# Antibody Fv design against a cytotoxic translational repressor of a DPANN group toxin-antitoxin stability system

Target sequence: MRIFFTKTSEKQISKLNLRFQDKILKTLEKFEIGEKVDLKKLKGKSDEYRIRVGGYRVILSIKDKDFLVTDVGKRENIYLIFL

Starting Fv (heavy chain HC, light chain LC, each numbered sequentially): VH: QVQLVQSGAEVKKPGSSVKVSCKASGYTSSSFAIHWVRQAPGQGLEWMGVIYTFILLDDYNQRFKGRVTITADESTSTAYMELSSLRSEDTAVYYCARAESGVNALAYWGQGTLVTVSS VL: DIVMTQTPLSLSVTPGQPASISCRSSRSVYDPFGNDRLHWYLQKPGQSPQLLIYKATNRDIGVPDRFSGSGSGTDFTLKISRVEAEDVGVYYCSQSYRYPYTFGQGTKLEIK

Predicted complex (target, then binder):
Amino acid sequence: MRIFFTKTSEKQISKLNLRFQDKILKTLEKFEIGEKVDLKKLKGKSDEYRIRVGGYRVILSIKDKDFLVTDVGKRENIYLIFL
Amino acid sequence: QVQLVQSGAEVKKPGSSVKVSCKASGYTSSSFAIHWVRQAPGQGLEWMGVIYTFILLDDYNQRFKGRVTITADESTSTAYMELSSLRSEDTAVYYCARAESGVNALAYWGQGTLVTVSS
Amino acid sequence: DIVMTQTPLSLSVTPGQPASISCRSSRSVYDPFGNDRLHWYLQKPGQSPQLLIYKATNRDIGVPDRFSGSGSGTDFTLKISRVEAEDVGVYYCSQSYRYPYTFGQGTKLEIK
Repeated sequence: MRIFFTKTSEKQISKLNLRFQDKILKTLEKFEIGEKVDLKKLKGKSDEYRIRVGGYRVILSIKDKDFLVTDVGKRENIYLIFL
Repeated sequence: QVQLVQSGAEVKKPGSSVKVSCKASGYTSSSFAIHWVRQAPGQGLEWMGVIYTFILLDDYNQRFKGRVTITADESTSTAYMELSSLRSEDTAVYYCARAESGVNALAYWGQGTLVTVSS
Repeated sequence: DIVMTQTPLSLSVTPGQPASISCRSSRSVYDPFGNDRLHWYLQKPGQSPQLLIYKATNRDIGVPDRFSGSGSGTDFTLKISRVEAEDVGVYYCSQSYRYPYTFGQGTKLEIK
């Protein structure tokens, strides 16, 4: 399994302080190798998932058994997108 | 300590199937990915595929797709690799292996299972 | 598939002398996390492969400091500063950048 980033998600991550960037990237590495993370499948979208990292949410979609990180943000902002 | 213990050696006839098991033990193995790698006598290493138990996703090296099936039983922390329609060139040692967080390389390897295919 | 090419395929080394193994990938293995997904394994005679170096430069736990990895992108090197008898075996480079994972052909290290 391999993780890719959209330009949007790269920009969102780069704006976080380095401590949170590191925490998000380390959590995504755990997910990539099959370790358990706080993962939920999003309702109403068959191929979209959310990983919780502290107060942040990482949104992923599946493409050809690879994961594309599409959005990273605080949970209050992410909820507005997926309500 | 993480340990991967594989089933014993097997001798098979051409056209049959083999199923090799790989039991993970030693700590928190509720969710994991198990890779399978083989090595024919005197040859290099060849990645066969992987199974992710957390999201029930598998992926295969295309040269084996159609003949290899990788499964897992999360309740026993055991993965299985089944290779069908065996040929003499499938004679090899079959390894299971697991990555480690932060390393992202195959850090843990089983002891290997010799599968001999002969008439 | 990413092709991993090792050179040389065989080394014969006098104990205490250095050794160097080259690995070239057919495409970059530099990932979005800022790491080269290039790893080195040693398979000692009769044993399973064991991880030596991960992400191009990092020694695994318990690996002696006479082993070092370098390189980036497509060109990588494993060096042994002083070869010992216990270093005999076959060395493989491998990429974990894309499935299928692929290995170099192996480099057999022998003692003269």

All structures and outcomes here are computed predictions, not laboratory measurements.

## HC T28P

Is HC T28P deleterious to binding?

Prediction: No, it is neutral. Neither threonine nor proline makes steady target contact from this CDR-H1 position. The starting sequence remains the working design.

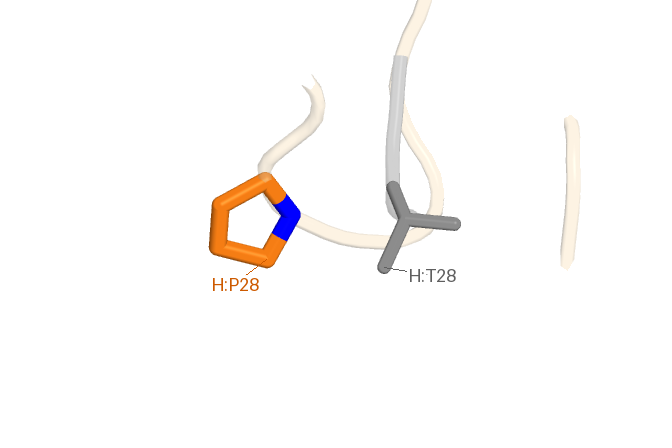
HC T28P, with the old side chain gray and the new one orange; target residues, blue in other close-ups, are too distant to appear. Each close-up shows one of several predicted models, with close polar atoms joined by dashes; the text follows the consensus of the predictions, so the two can differ.

## LC Y99M

Judge LC Y99M: does binding drop?

Prediction: No, it holds steady. The CDR-L3 tyrosine rests against target M1 and hydrogen-bonds to its backbone, whereas methionine only grazes it. That bond appears dispensable, but the substitution offers no advantage and is not kept.

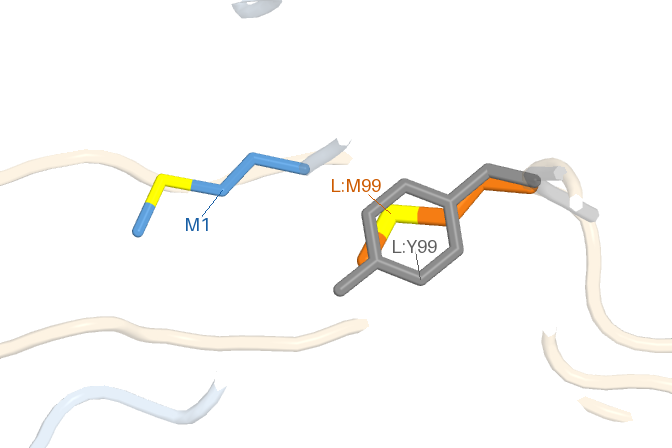
LC Y99M beside target M1.

## HC L57I

Does HC L57I at least equal the working design?

Prediction: Yes, it matches it. In CDR-H2, leucine's faint contact with target K65 gives way to isoleucine packing against target F67. These similarly hydrophobic side chains seem interchangeable, and leucine stays.

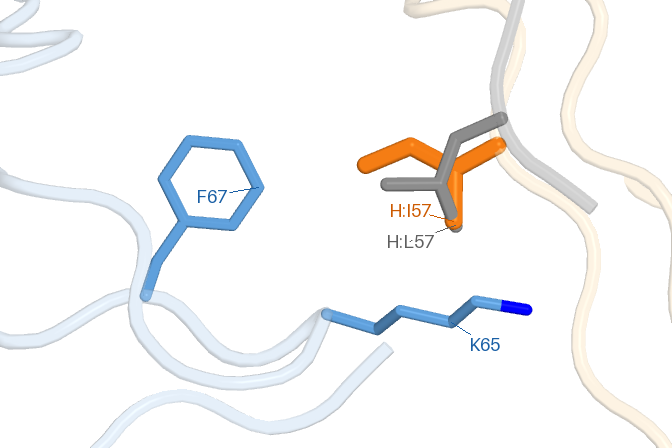
HC L57I with target K65 and F67.

## HC E100F

Does HC E100F strengthen or weaken the complex?

Prediction: It weakens it greatly. The CDR-H3 glutamate only brushes target I33 and E35, yet with phenylalanine the binder cannot be placed reliably. Such light contacts do not explain the loss; the ring may disturb the loop's shape. Glutamate stays.

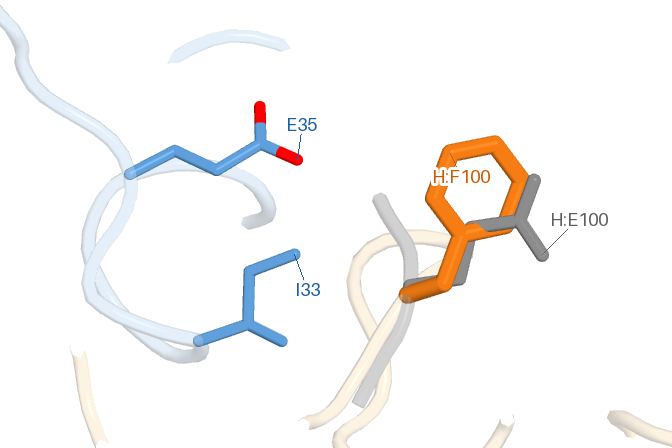
HC E100F with target I33 and E35.

## HC A33I

In the model, does HC A33I tighten or loosen the complex?

Prediction: It loosens it. The CDR-H1 alanine lightly touches target I33 and G34, and isoleucine leaves the binding arrangement uncertain. A branched side chain may not fit so near the target backbone. Alanine is retained.

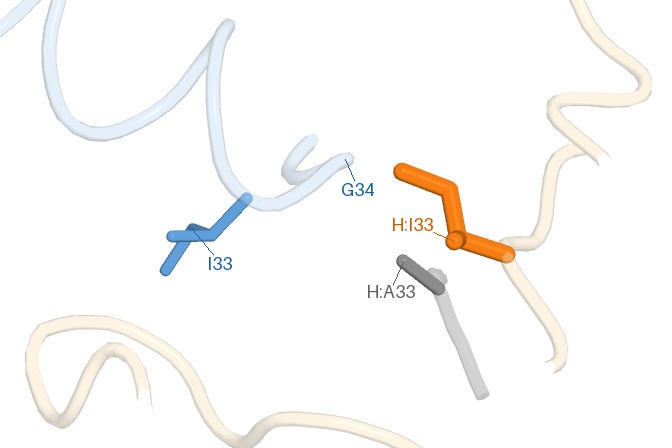
HC A33I with target I33 and G34.

## LC F33H + Y97W

Is LC F33H + Y97W deleterious to binding?

Prediction: Yes, and no dependable arrangement emerges. LC F33 in CDR-L1 lies against target I3, F5, L25, L28 and E29, a largely hydrophobic patch between strand and helix that probably suits polar histidine less well. LC Y97 in CDR-L3 hydrogen-bonds to target R2, and tryptophan lacks its hydroxyl. Either substitution could be responsible, and neither is kept.

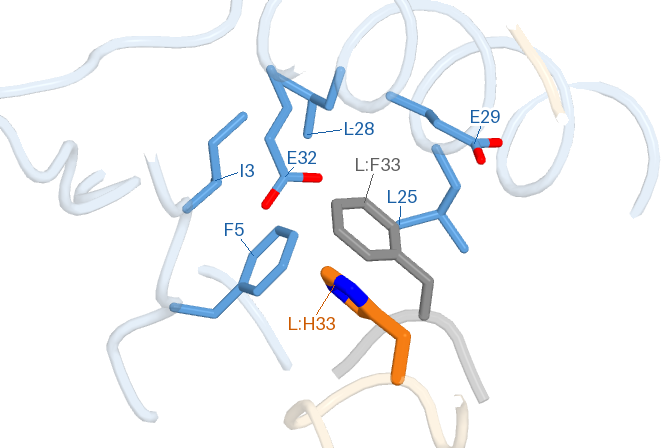
LC F33H with target I3, F5, L25, L28, E29 and E32.

## HC V103I + N104P

Judge HC V103I + N104P: does binding drop?

Prediction: No, it climbs. In CDR-H3, valine has no steady contact, while asparagine hydrogen-bonds to target E32 and packs against target I33. Both replacements merely skim I33, and the salt bridge from LC K55 to target E29 disappears.

However, HC S101 gains a hydrogen bond to target E35, and HC F32 settles against the same residue. Proline may stiffen the loop in a useful shape, though neither substitution is tested alone. This variant becomes the working design.

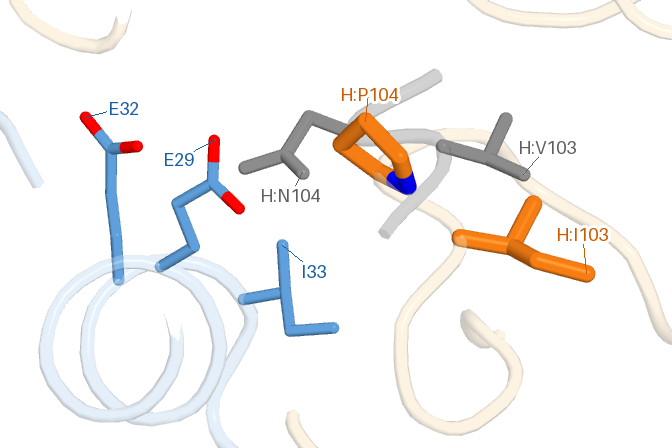
HC V103I + N104P with target E29, E32 and I33.

## HC G102T

Does HC G102T at least equal the working design?

Prediction: No, it falls short. The CDR-H3 glycine lightly touches target I33 and E35, while threonine reaches only I33. Glycine may permit a backbone turn that branched threonine resists, so the working design is unchanged.

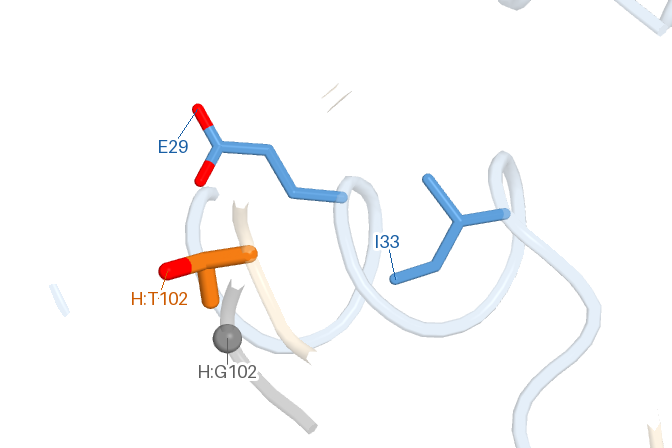
HC G102T with target E29 and I33.

## HC I55T

Does HC I55T strengthen or weaken the complex?

Prediction: It weakens it. The CDR-H2 isoleucine packs against target F67, whereas threonine only grazes target F31 and L39. Although HC L57 takes up contact with F67, a smaller, polar side chain probably serves this hydrophobic patch poorly. Isoleucine stays.

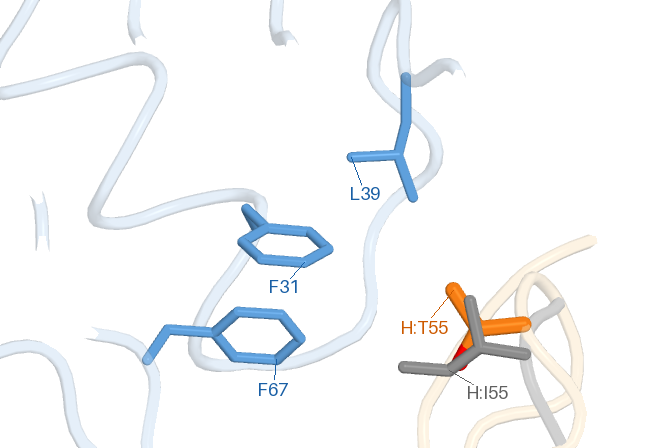
HC I55T with target F31, L39 and F67.

## HC F54E

In the model, does HC F54E tighten or loosen the complex?

Prediction: Neither. The CDR-H2 phenylalanine covers target F31, G34 and L39, while glutamate just brushes target K36 and L39. A new backbone hydrogen bond from HC G102 to target E35 may offset the lost packing. The substitution is not adopted.

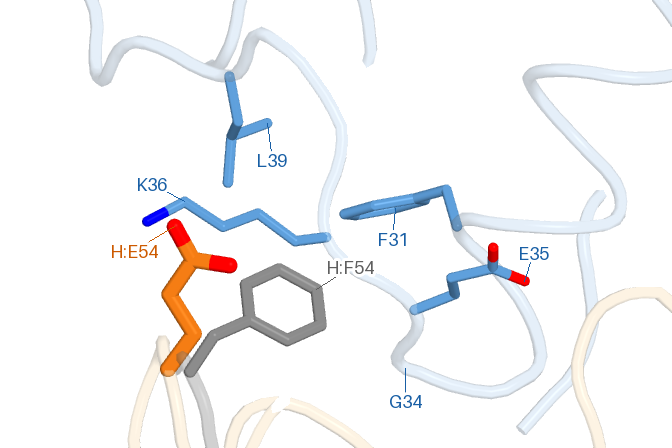
HC F54E with target F31, G34, E35, K36 and L39.

## HC A33G + S101N

Is HC A33G + S101N deleterious to binding?

Prediction: Yes, severely, and the binder cannot be positioned with confidence. In the working design, HC A33 forms a backbone-to-backbone hydrogen bond with target G34, and HC S101 hydrogen-bonds to target E35. Glycine could make its loop too flexible, or asparagine could be too long. Their effects cannot be separated, and both are discarded.

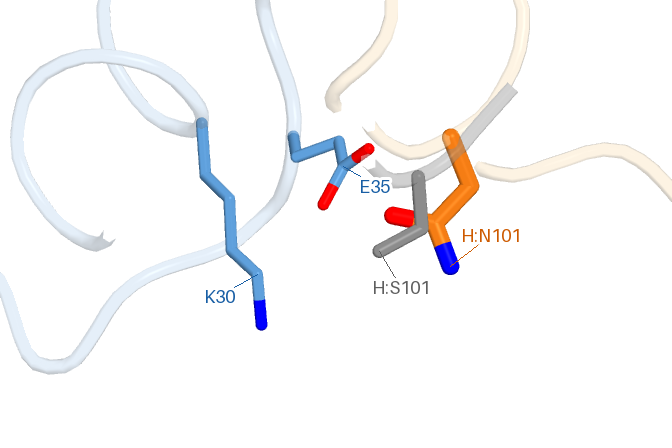
HC S101N with target K30 and E35.

## HC Y52W + L57D

Judge HC Y52W + L57D: does binding drop?

Prediction: Yes, sharply, leaving no reliable model of the complex. In CDR-H2, Y52 hydrogen-bonds to the backbone of target M1 and E32 and packs against M1 and G34, while L57 rests on target I62 and K65. Tryptophan may crowd its site, or aspartate may put charge where a hydrophobic group fits better. Neither is carried forward.

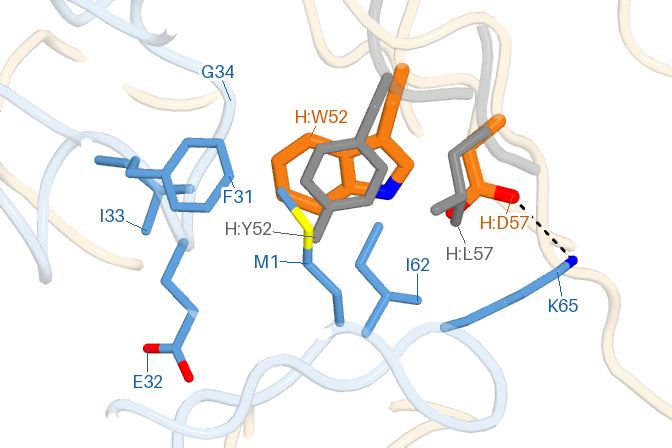
HC Y52W + L57D with target M1, F31, E32, I33, G34, I62 and K65.

## HC S29D + LC R37H

Does HC S29D + LC R37H at least equal the working design?

Prediction: No, it falls short. HC position 29 has no steady contact before or after. In CDR-L1, arginine forms a salt bridge with target E32, which shorter, mostly uncharged histidine hardly reaches. Packing of LC P32 on target F5 and LC F33 on target L28 also lapses. The lost bridge is a plausible but unisolated cause, and the pair is dropped.

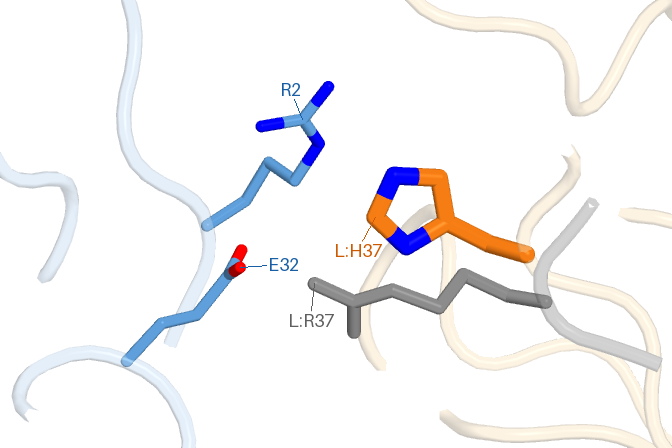
LC R37H with target R2 and E32.

## HC Y52I

Does HC Y52I strengthen or weaken the complex?

Prediction: It strengthens it. Isoleucine gives up tyrosine's hydrogen bonds to the target backbone but still packs against target G34. Meanwhile HC F54 gains contact with target V37, HC I55 with target F31, and the HC G102 backbone bonds to target E35. A smaller side chain may let these neighbors settle closer, consistent with the loss in the variant carrying tryptophan. HC Y52I joins the working design.

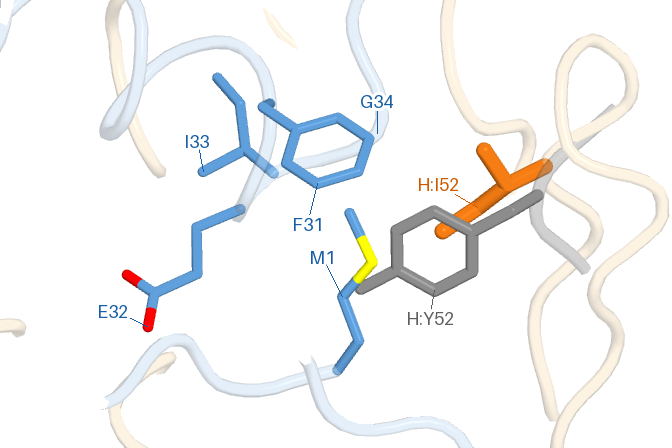
HC Y52I with target M1, F31, E32, I33 and G34.

## LC D31S

In the model, does LC D31S tighten or loosen the complex?

Prediction: It tightens it. The CDR-L1 aspartate sits near target E32, which is also negative, while neutral serine makes no steady contact. LC R37 adds a salt bridge to target E29, and LC F33 extends its packing to E32. Relief of repulsion probably helps the loop approach this acidic helix. The substitution is kept.

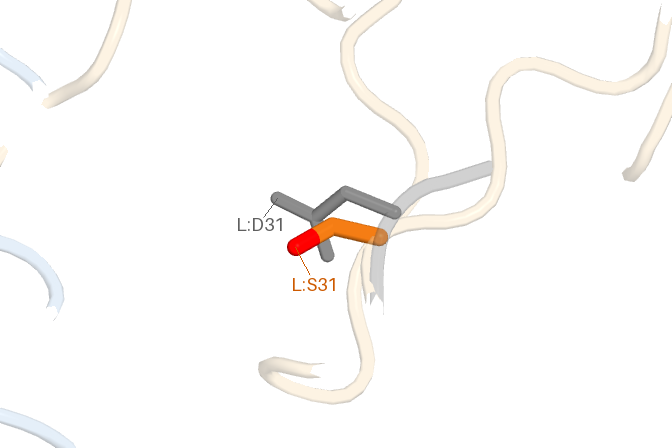
LC D31S, with no target residue near enough to be drawn.

## HC T53L + LC P32V

Is HC T53L + LC P32V deleterious to binding?

Prediction: No, it is advantageous. HC position 53 makes no steady target contact with either residue. In CDR-L1, proline only skims target R2 and F5, whereas valine packs against F5. HC L57 also gains contact with target M1, although LC Y97 and Y99 each lose a hydrogen bond. Better hydrophobic packing may outweigh those losses, but neither substitution can be credited alone. Both are carried forward.

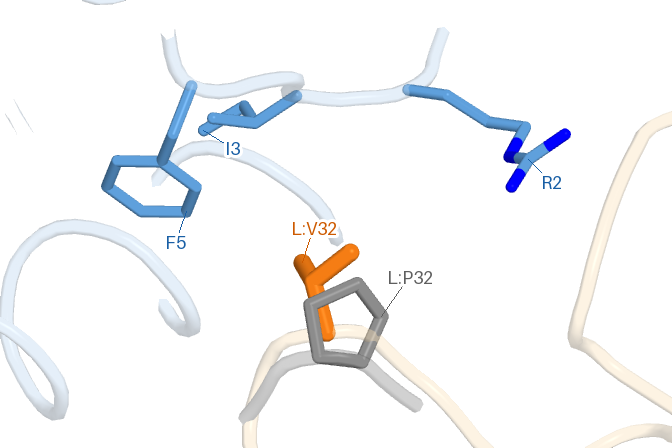
LC P32V with target R2, I3 and F5.

## The resulting design

The best design carries HC Y52I + T53L + V103I + N104P and LC D31S + P32V. Its interface is confidently modelled, and its predicted binding is far better than the starting design's.

Final sequence: VH: QVQLVQSGAEVKKPGSSVKVSCKASGYTSSSFAIHWVRQAPGQGLEWMGVIILFILLDDYNQRFKGRVTITADESTSTAYMELSSLRSEDTAVYYCARAESGIPALAYWGQGTLVTVSS VL: DIVMTQTPLSLSVTPGQPASISCRSSRSVYSVFGNDRLHWYLQKPGQSPQLLIYKATNRDIGVPDRFSGSGSGTDFTLKISRVEAEDVGVYYCSQSYRYPYTFGQGTKLEIK

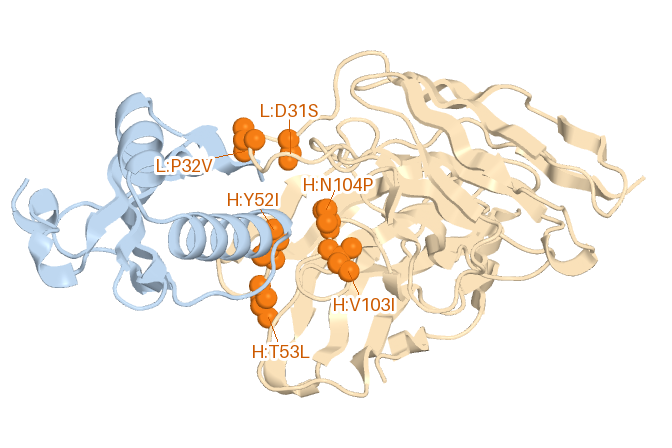
The final complex, with the target pale blue, the binder pale orange and side chains that differ from the start as orange spheres.

## What this target wants from a binder

The predictions favor hydrophobic side chains over two target patches. LC V32 and F33 cover the one around F5, L25 and L28, while HC I52, I55 and L57 gather around M1, F31 and F67. HC F54 contributes packing but tolerates glutamate.

Along the target's G34–K36 loop, they favor small residues that hydrogen-bond closely: HC S31, A33, S101 and G102. Target E29 and E32 suit positive LC R37 and polar LC N35, with a neutral residue at LC 31. LC Y97 supplies a hydrogen bond to target R2.

The predictions disfavor added bulk at HC 33 and 102, phenylalanine at HC 100, threonine at HC 55 and negative charge beside target E32. Histidine at LC 33 or 37 and tryptophan at HC 52 also warrant caution, though each appears only alongside another substitution.